# Reviewing a nanobody interface on the Tol-pal system-associated acyl-CoA thioesterase

Target, the Tol-pal system-associated acyl-CoA thioesterase from Pseudomonadota: MPAHQFPVRVYYEDTDHGGVVYHANYLKFMERARTEFMRSRGVELDQCEAQFDVIFAVTTAHVHFIKPARFNELLTVHTSIKKCAGARIYFEQRISRQHADEPPCELIHADITVASISRHGAVRRIPQQLQQCLTT

Starting nanobody, numbered sequentially from its first residue: EVQLVESGGGLVQPGGSLRLSCAASGFTGTLESMAWFRQAPGKEREFVAESVSSVAFIYGASVVGRFTMSRDDSKNTVYLQMNSLRAEDTAVYYCAARIRDSSGIRYRYWGQGTLVTVSS

Folding the sequences together gives this model.
Amino acid sequence: MPAHQFPVRVYYEDTDHGGVVYHANYLKFMERARTEFMRSRGVELDQCEAQFDVIFAVTTAHVHFIKPARFNELLTVHTSIKKCAGARIYFEQRISRQHADEPPCELIHADITVASISRHGAVRRIPQQLQQCLTT
Amino acid sequence: EVQLVESGGGLVQPGGSLRLSCAASGFTGTLESMAWFRQAPGKEREFVAESVSSVAFIYGASVVGRFTMSRDDSKNTVYLQMNSLRAEDTAVYYCAARIRDSSGIRYRYWGQGTLVTVSS
């Protein structure tokens, strides 16, 4: 199956004076995309907390910056799971920009690890029901 | 007054390693991020790496896999471990910080730079 796709329009609030997206905002775009990925697999994050006492916290984000995004570009965040094991989910995320009549241009490649924890910070194994949703 | 103090530059052979550091002080607001940029002679300033949180690091494509950034929040200091250095890594390396002041306005500050020369 192709990676999950989430569109993001770049607004002025996302950019510096030169119209280039602040690096930290790429992380915000990817976070929204992960939330929607989970939703598309039937996993509502507020319900995970309510039913399982599980939230997901980023423990590592390693981002390879290739090219900048600029004001008013339409980006696509691509999200897939590399591995779901124990208390961790290993995401691969990419951000591309598509111009009409051209192949998509890759801007960002990132490896992001989240941990399943309680609302009080204790490590939790990912419930089996959730693992089944996330792996297919 | 905000100060960014860089250290660790020098001369190194191709394939060698250096570790740069940059300490931020003299600010009254929030230190939101610290970054490394570099500028080789005759070229535009190039993004190298940025720490946007204690767990999130962004790297330029030309250095990914060779350079590793780390931070010590207790000292407001970031480090850049540069491995497998090449002649094209020769540049002045600049530390930058983004600081949000007490009024919520964000400013970017730059260090003076430290020269890294990769030559046999």
């Amino acid at each position: 199956m192709p990676a999950h796709q989430f569109p993001v329009r770049v607004y002025y609030e996302d950019t510096d004076h030169g119209g280039v997206v602040y690096h930290a905002n790429y992380l915000k775009f990817m976070e929204r995309a992960r939330t929607e990925f989970m939703r598309s697999r039937g996993v509502e994050l507020d319900q995970c907390e309510a039913q399982f006492d599980v939230i997901f916290a980023v423990t590592t984000a390693h981002v390879h910056f290739i090219k900048p995004a600029r004001f008013n570009e339409l980006l696509t965040v691509h999200t897939s799971i590399k591995k779901c094991a124990g208390a961790r989910i290993y995401f691969e995320q990419r951000i591309s920009r598509q111009h009409a009549d051209e192949p998509p241009c890759e801007l960002i490649h990132a490896d992001i690890t989240v941990a399943s924890i309680s609302r009080h910070g204790a490590v939790r194994r990912i419930p089996q029901q959730l693992q089944q949703c996330l792996t297919t | 007054e905000v100060q960014l103090v860089e250290s660790g530059g020098g001369l190194v052979q191709p394939g060698g390693s250096l570790r740069l550091s940059c300490a931020a002080s003299g600010f009254t607001g929030t230190l939101e991020s610290m970054a490394w940029f570099r500028q080789a002679p005759g070229k535009e300033r190039e993004f190298v790496a940025e720490s946007v949180s204690s767990v999130a690091f962004i790297y330029g494509a030309s250095v990914v896999g060779r350079f590793t950034m780390s931070r010590d929040d207790s000292k407001n200091t970031v480090y850049l471990q540069m491995n497998s250095l090449r002649a094209e890594d020769t540049a002045v390396y600049y530390c930058a910080a983004r600081i949000r002041d007490s009024s919520g306005i964000r400013y970017r500050y730059w260090g003076q730079g430290t020269l890294v020369t990769v030559s046999s």

Everything below is computed: the structures are models, and each outcome comes from a structure prediction model's view of the interface, not from a laboratory measurement.

## CDR2 along the target's strand

The first round puts methionine in place of Tyr59, near the end of the nanobody's CDR2. The template, meaning the best design so far, is here the starting nanobody. Its Tyr59 uses its backbone to hydrogen-bond with the backbone of the target's Val63 and Phe65, on a strand. Predicted affinity is essentially unchanged, so the template stays as it is. Met59 keeps both backbone hydrogen bonds. Since they don't depend on the side chain, this probably explains why the swap matters so little.

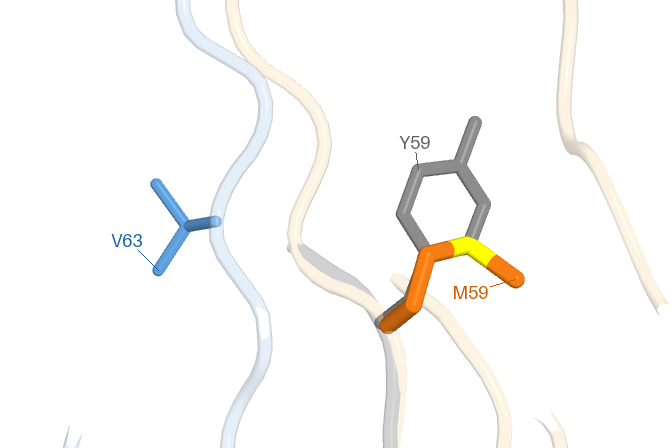
Close-up of methionine in place of Tyr59, with the old side chain in gray, the new one in orange and the target's Val63 in blue. Only one of the repeated predictions is pictured each time, with dashes for its possible hydrogen bonds; the description keeps to bonds found in a majority of the models.

The next round moves two residues back in CDR2 and places asparagine in place of Phe57. Phe57 also pairs through its backbone, with the target's Ala61 and Val63. The change is predicted to weaken binding severely, and the template is kept. The model no longer settles on a reliable placement for Asn57, so its contacts can't be read. One plausible reason is that a small polar side chain replaces a large aromatic one, even though the listed bonds of Phe57 are all backbone bonds.

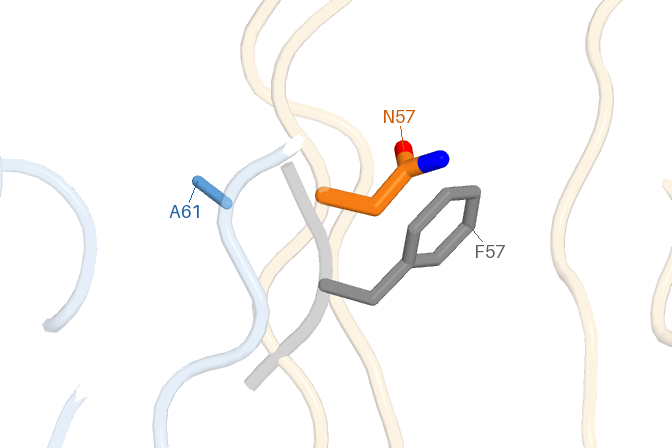
Close-up of asparagine in place of Phe57, beside the target's Ala61.

## CDR3 near Tyr22

Attention shifts to CDR3, where aspartate takes the place of Arg98. In the template, the arginine side chain rests against the target's Tyr22, a loop residue. This design ranks higher than the template and becomes the new one. Asp98 itself has no lasting contact with the target; instead, the nanobody's Arg106, also in CDR3, now packs against Tyr22. Perhaps removing one positive charge from this corner lets the other arginine use the tyrosine, though the contacts alone can't prove it.

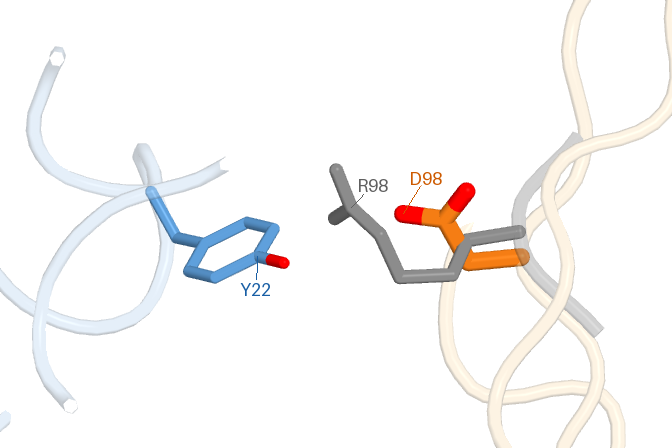
Close-up of aspartate in place of Arg98, near the target's Tyr22.

## CDR2 between strand and helix

With Asp98 in the template, this round makes two neighboring changes in CDR2: leucine in place of Phe57 and tyrosine in place of Ile58. Phe57 holds its backbone bonds to the target's Ala61 and Val63, while Ile58 packs against His23, on a helix, and Val63, on the strand. The pair is predicted to destabilize the complex badly, and the template stands. Neither new residue has a dependable modelled position. Tyrosine brings a polar hydroxyl to a mostly greasy site, which may hurt, but the two changes came together and the blame can't be divided.

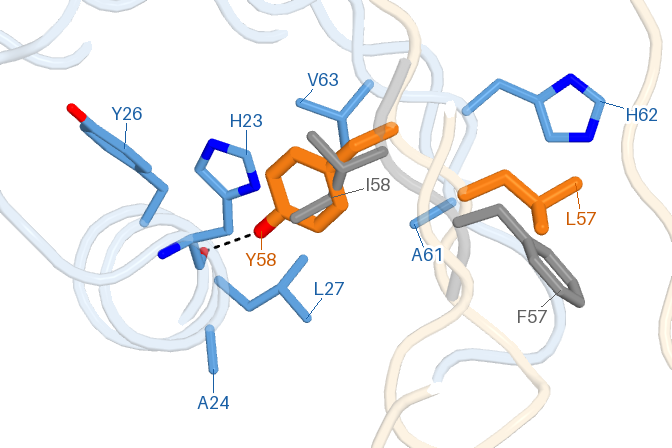
Close-up of leucine in place of Phe57 and tyrosine in place of Ile58, with the target's His23, Ala24, Tyr26, Leu27, Ala61, His62 and Val63.

Next, proline goes in place of Val55, earlier in CDR2. Val55 does two jobs: its side chain packs against the target's Thr59, and its backbone hydrogen-bonds with that of Ala61. Predicted affinity falls steeply, leaving the template unchanged. Pro55 still packs against Thr59 and also reaches Val58, but the backbone bond is gone. Elsewhere, the nanobody's Phe47 loses its packing on the target's Phe65, and Arg106 loses Tyr22. A likely reason is that proline's backbone has less capacity for hydrogen bonding than that of other residues.

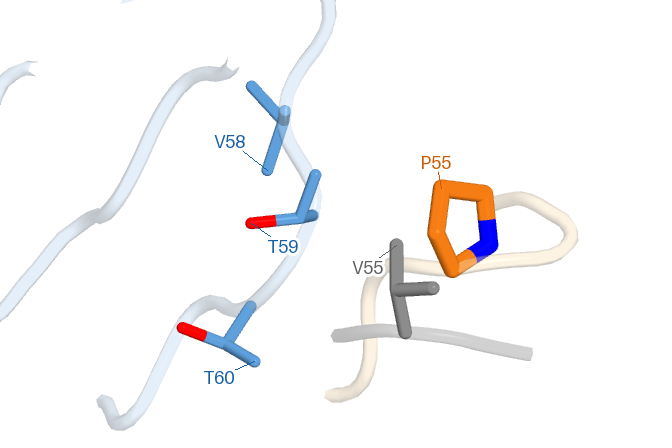
Close-up of proline in place of Val55, with the target's Val58, Thr59 and Thr60.

Tyrosine in place of Val52 comes next. Val52 lies on the side of CDR2 that faces the helix, packed against the target's Ala24 and Leu27. The modelled interaction gets much weaker, and the template carries on without the change. Oddly, Tyr52 still packs against both residues, and the nanobody's Ile58 even gains contact with Leu27. The listed contacts therefore don't explain the drop; the extra bulk of tyrosine is a possible cause, no more.

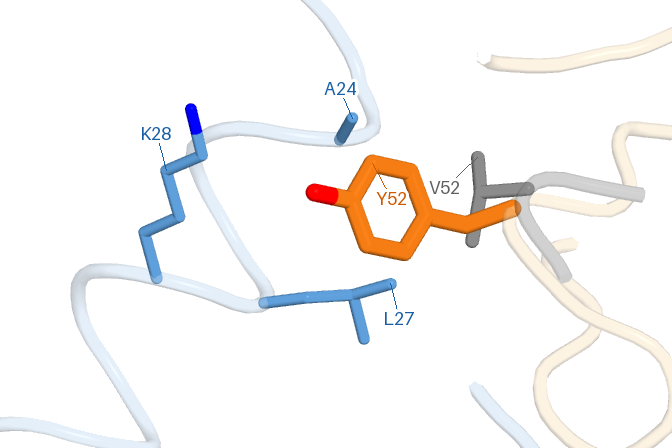
Close-up of tyrosine in place of Val52, with the target's Ala24, Leu27 and Lys28.

The following round returns to position 55 with threonine in place of valine. The template's Val55 still packs against the target's Thr59 and pairs by backbone with Ala61. This version ranks lower, though the drop is not as deep as with proline, and the template is retained. Thr55 keeps both contacts. What differs is chemistry rather than size: threonine is about as large as valine but carries a hydroxyl, and that added polarity may suit the spot less well.

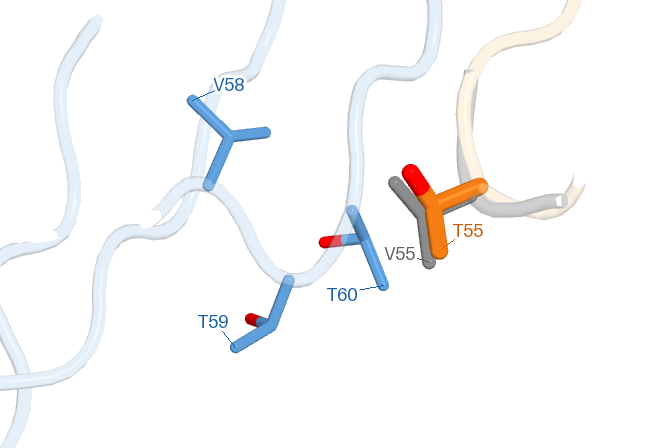
Close-up of threonine in place of Val55, with the target's Val58, Thr59 and Thr60.

Two changes then arrive together: proline in place of Val55 and leucine in place of Phe57. Between them, the original residues supply backbone bonds to the target's Ala61 and Val63, plus the packing of Val55 on Thr59. The double change is predicted to weaken binding drastically, so the template remains. No trustworthy placement emerges for either new residue. Proline at 55 is already very costly alone, which may account for much of the result; what leucine at 57 adds remains unknown.

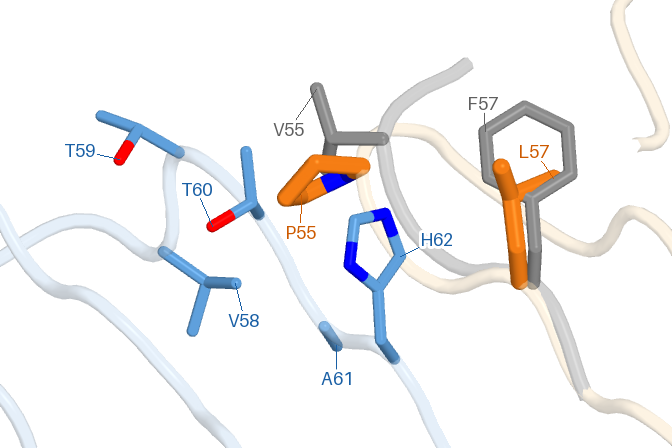
Close-up of proline in place of Val55 and leucine in place of Phe57, laid onto the template's pose, with the target's Val58, Thr59, Thr60, Ala61 and His62.

Another pair follows: tyrosine in place of Val52 and tryptophan in place of Ala56. Val52 packs against the target's Ala24 and Leu27, whereas the small Ala56 only grazes Leu27 and Ala61. The complex is predicted to be far less stable, and neither change is carried forward. The model can't place Tyr52 or Trp56 with any assurance. Tyrosine at 52 is strongly unfavorable by itself, so this round says little about tryptophan, although its great bulk could plausibly be a problem where alanine sits so close to the target.

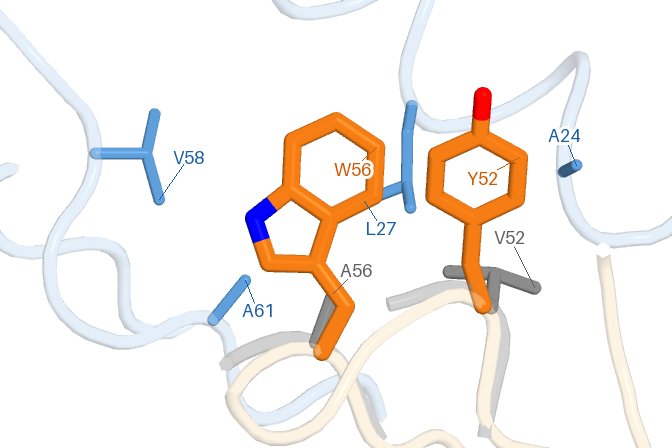
Close-up of tyrosine in place of Val52 and tryptophan in place of Ala56, laid onto the template's pose, with the target's Ala24, Leu27, Val58 and Ala61.

## CDR2 and CDR3 together

This round touches both loops, with glycine in place of Phe57 and tryptophan in place of Arg106. Phe57 contributes its two backbone bonds to the strand, and Arg106 packs against the target's Tyr22. Computed binding drops sharply, and the template is untouched. Neither replacement has a credible modelled contact. Glycine strips away the whole side chain at 57, which may contribute, but nothing here separates its effect from that of Trp106.

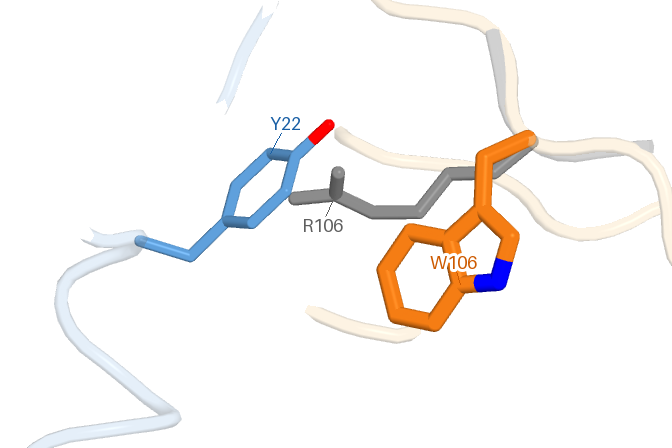
Close-up of tryptophan in place of Arg106, laid onto the template's pose, beside the target's Tyr22.

Phenylalanine in place of Ala56 is tested alone. As before, Ala56 makes only slight contact with the target's Leu27 and Ala61. The design ranks much lower than the template, which continues as it was. Phe56 has no reliable position in the model. The likeliest reason is size: an aromatic ring has to fit where a single methyl group was.

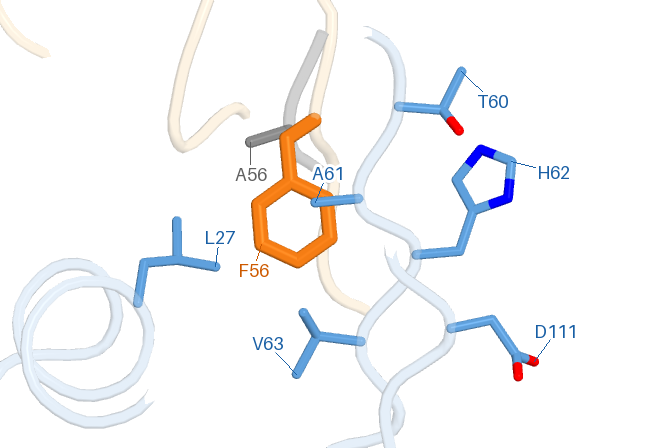
Close-up of phenylalanine in place of Ala56, laid onto the template's pose, with the target's Leu27, Thr60, Ala61, His62, Val63 and Asp111.

Next come alanine in place of Val55 and arginine in place of Ser102, the latter in CDR3. Val55 has its packing on the target's Thr59 and its backbone bond to Ala61; Ser102 has no lasting contact. Together the changes are predicted to weaken binding, and the template is not replaced. Ala55 keeps the backbone bond but no longer packs on Thr59, and Phe47 of the nanobody loses its contact with the target's Phe65. Arg102 touches nothing steadily. Alanine's smaller side chain fits the lost packing, but a contribution from Arg102 can't be excluded.

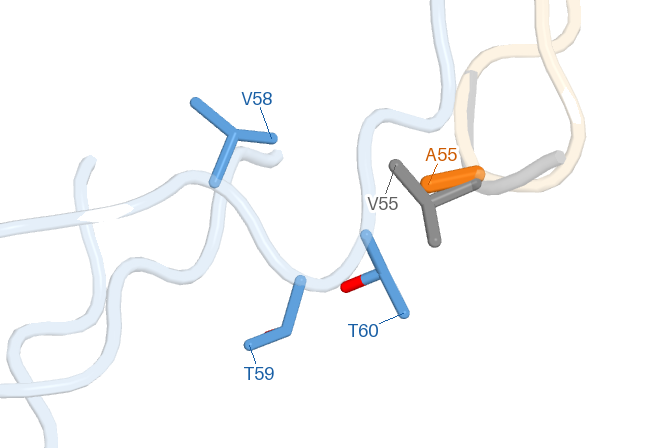
Close-up of alanine in place of Val55, with the target's Val58, Thr59 and Thr60.

## CDR2 around Thr59 and His23

Leucine in place of Val55 tests a slightly larger greasy side chain at the same position. The valine it replaces packs on the target's Thr59 and bonds by backbone to Ala61. Predicted affinity falls, and valine stays in the template. Leu55 preserves both contacts, so they don't account for the loss. The added length of leucine may simply fit less comfortably.

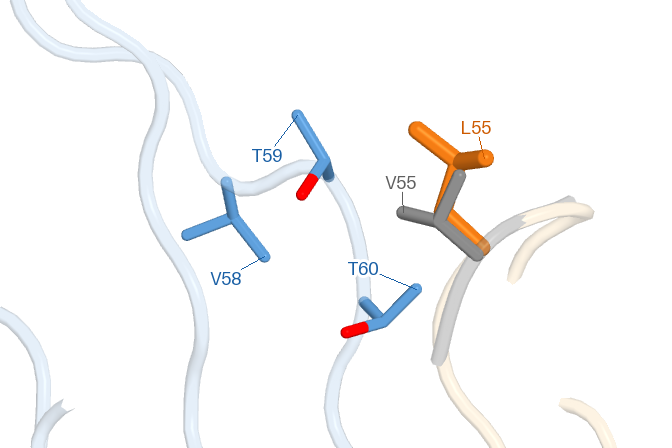
Close-up of leucine in place of Val55, with the target's Val58, Thr59 and Thr60.

The next design combines proline in place of Val55 with methionine in place of Ile58. Val55 serves Thr59 and Ala61 on the target's strand, while Ile58 packs against His23 and Val63. The pair is predicted to destabilize the complex heavily, and the template holds. Neither Pro55 nor Met58 is placed with confidence. Because proline at 55 is very damaging alone, the result can't be held against methionine.

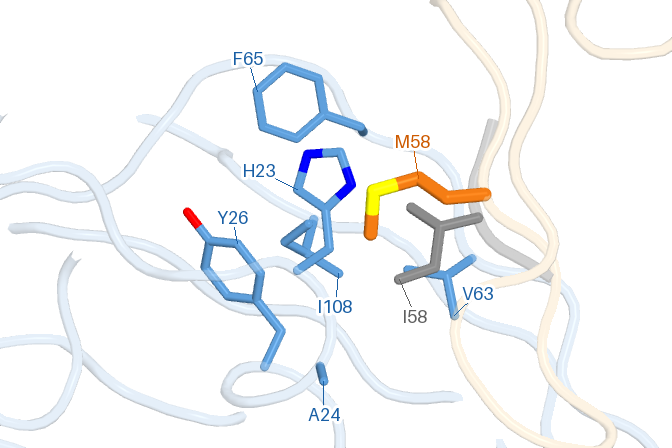
Close-up of methionine in place of Ile58, with the target's His23, Ala24, Tyr26, Val63, Phe65 and Ile108.

Methionine in place of Ile58 appears again, now joined by leucine in place of Asp98. Ile58 packs on the target's His23 and Val63; Asp98 has no steady partner. This combination is predicted to strengthen binding, and both changes enter the template. Met58 touches His23, Tyr26, Val63 and Phe65, Leu98 packs against Tyr22, and the nanobody's Val52 gains contact with His23. More greasy surface against the target is a reasonable explanation, but how the gain divides between the two changes is unknown.

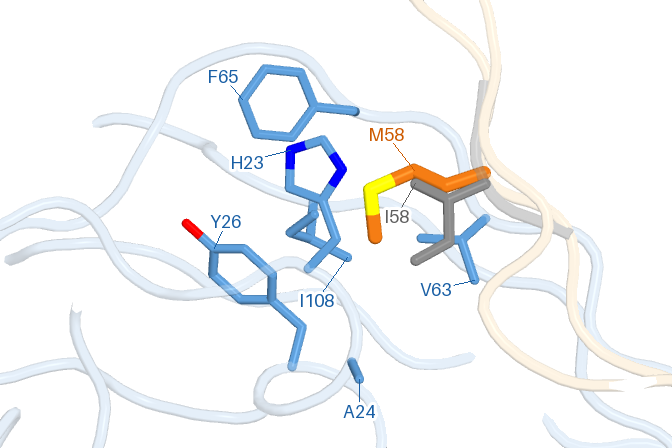
Close-up of methionine in place of Ile58, with the target's His23, Ala24, Tyr26, Val63, Phe65 and Ile108.

From that template, phenylalanine goes in place of Met58, which packs against the target's His23, Tyr26, Val63 and Phe65. The modelled interaction gets stronger, and the change is kept. Phe58 holds on to His23, Tyr26 and Val63, gives up Phe65, and picks up Leu27 and Ile108. A broad aromatic side chain probably suits this site, which is lined with aromatic and greasy residues.

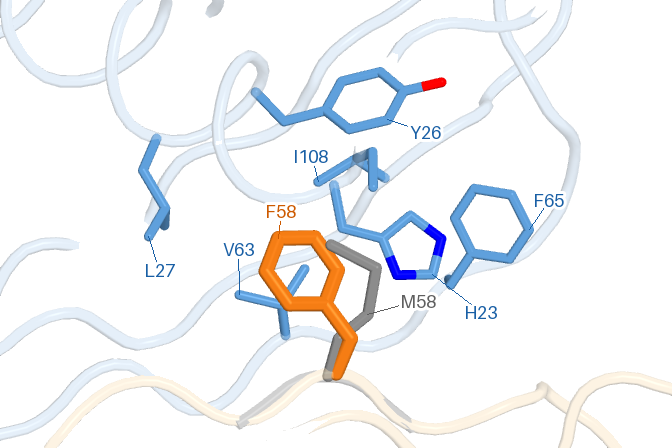
Close-up of phenylalanine in place of Met58, with the target's His23, Tyr26, Leu27, Val63, Phe65 and Ile108.

## The final design

This last template is the best design overall, and it is predicted to bind far more strongly than the starting nanobody. It differs at two positions: phenylalanine replaces Ile58, and leucine replaces Arg98.

Final nanobody: EVQLVESGGGLVQPGGSLRLSCAASGFTGTLESMAWFRQAPGKEREFVAESVSSVAFFYGASVVGRFTMSRDDSKNTVYLQMNSLRAEDTAVYYCAALIRDSSGIRYRYWGQGTLVTVSS

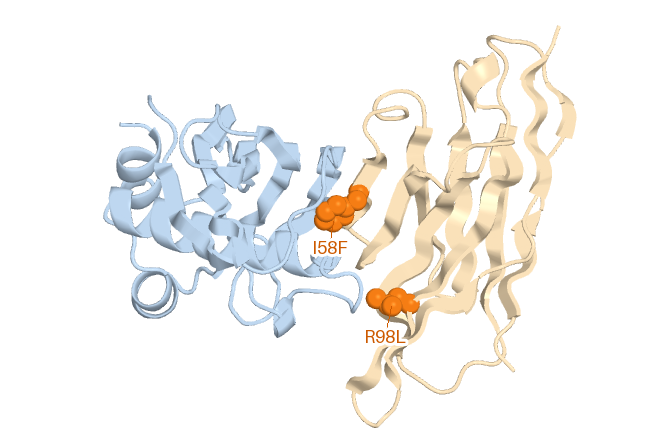
The whole final complex, with the target in pale blue, the nanobody in pale orange and the side chains that differ from the start as orange spheres.

## What this target wants from a binder

The predictions favor a CDR2 that runs beside the target's strand from Thr59 to Phe65 and pairs with it backbone to backbone, through nanobody residues 55, 57, 59 and 61. Position 59 tolerates methionine as well as tyrosine. Position 57 is best left as phenylalanine: asparagine alone is very costly, while leucine and glycine failed only in company, so their own effects remain open.

Position 55 wants valine. Threonine and leucine each rank lower despite keeping its contacts, alanine does so alongside another change, and proline is the one to avoid most firmly. Position 56 should stay small, since phenylalanine there is heavily penalized. Valine is the safe choice at 52, where tyrosine is strongly unfavorable.

Position 58 offers the clearest opening. It faces His23, Tyr26, Leu27, Val63 and Ile108, and it favors a large, greasy side chain, with phenylalanine ahead of methionine. Tyrosine was seen there only beside a change at 57, so it is unproven rather than excluded.

In CDR3, the predictions favor removing the arginine at 98. Aspartate improves on it, and leucine, which packs on Tyr22, belongs to the best design, though its separate share is unknown. Arg106 also packs on Tyr22 and is sensibly kept, as its only replacement came with a change at 57. Around these loops, Phe47 and Glu50 both engage His23, the former by packing and the latter with a hydrogen bond as well; neither has been varied, so keeping them is prudent rather than tested.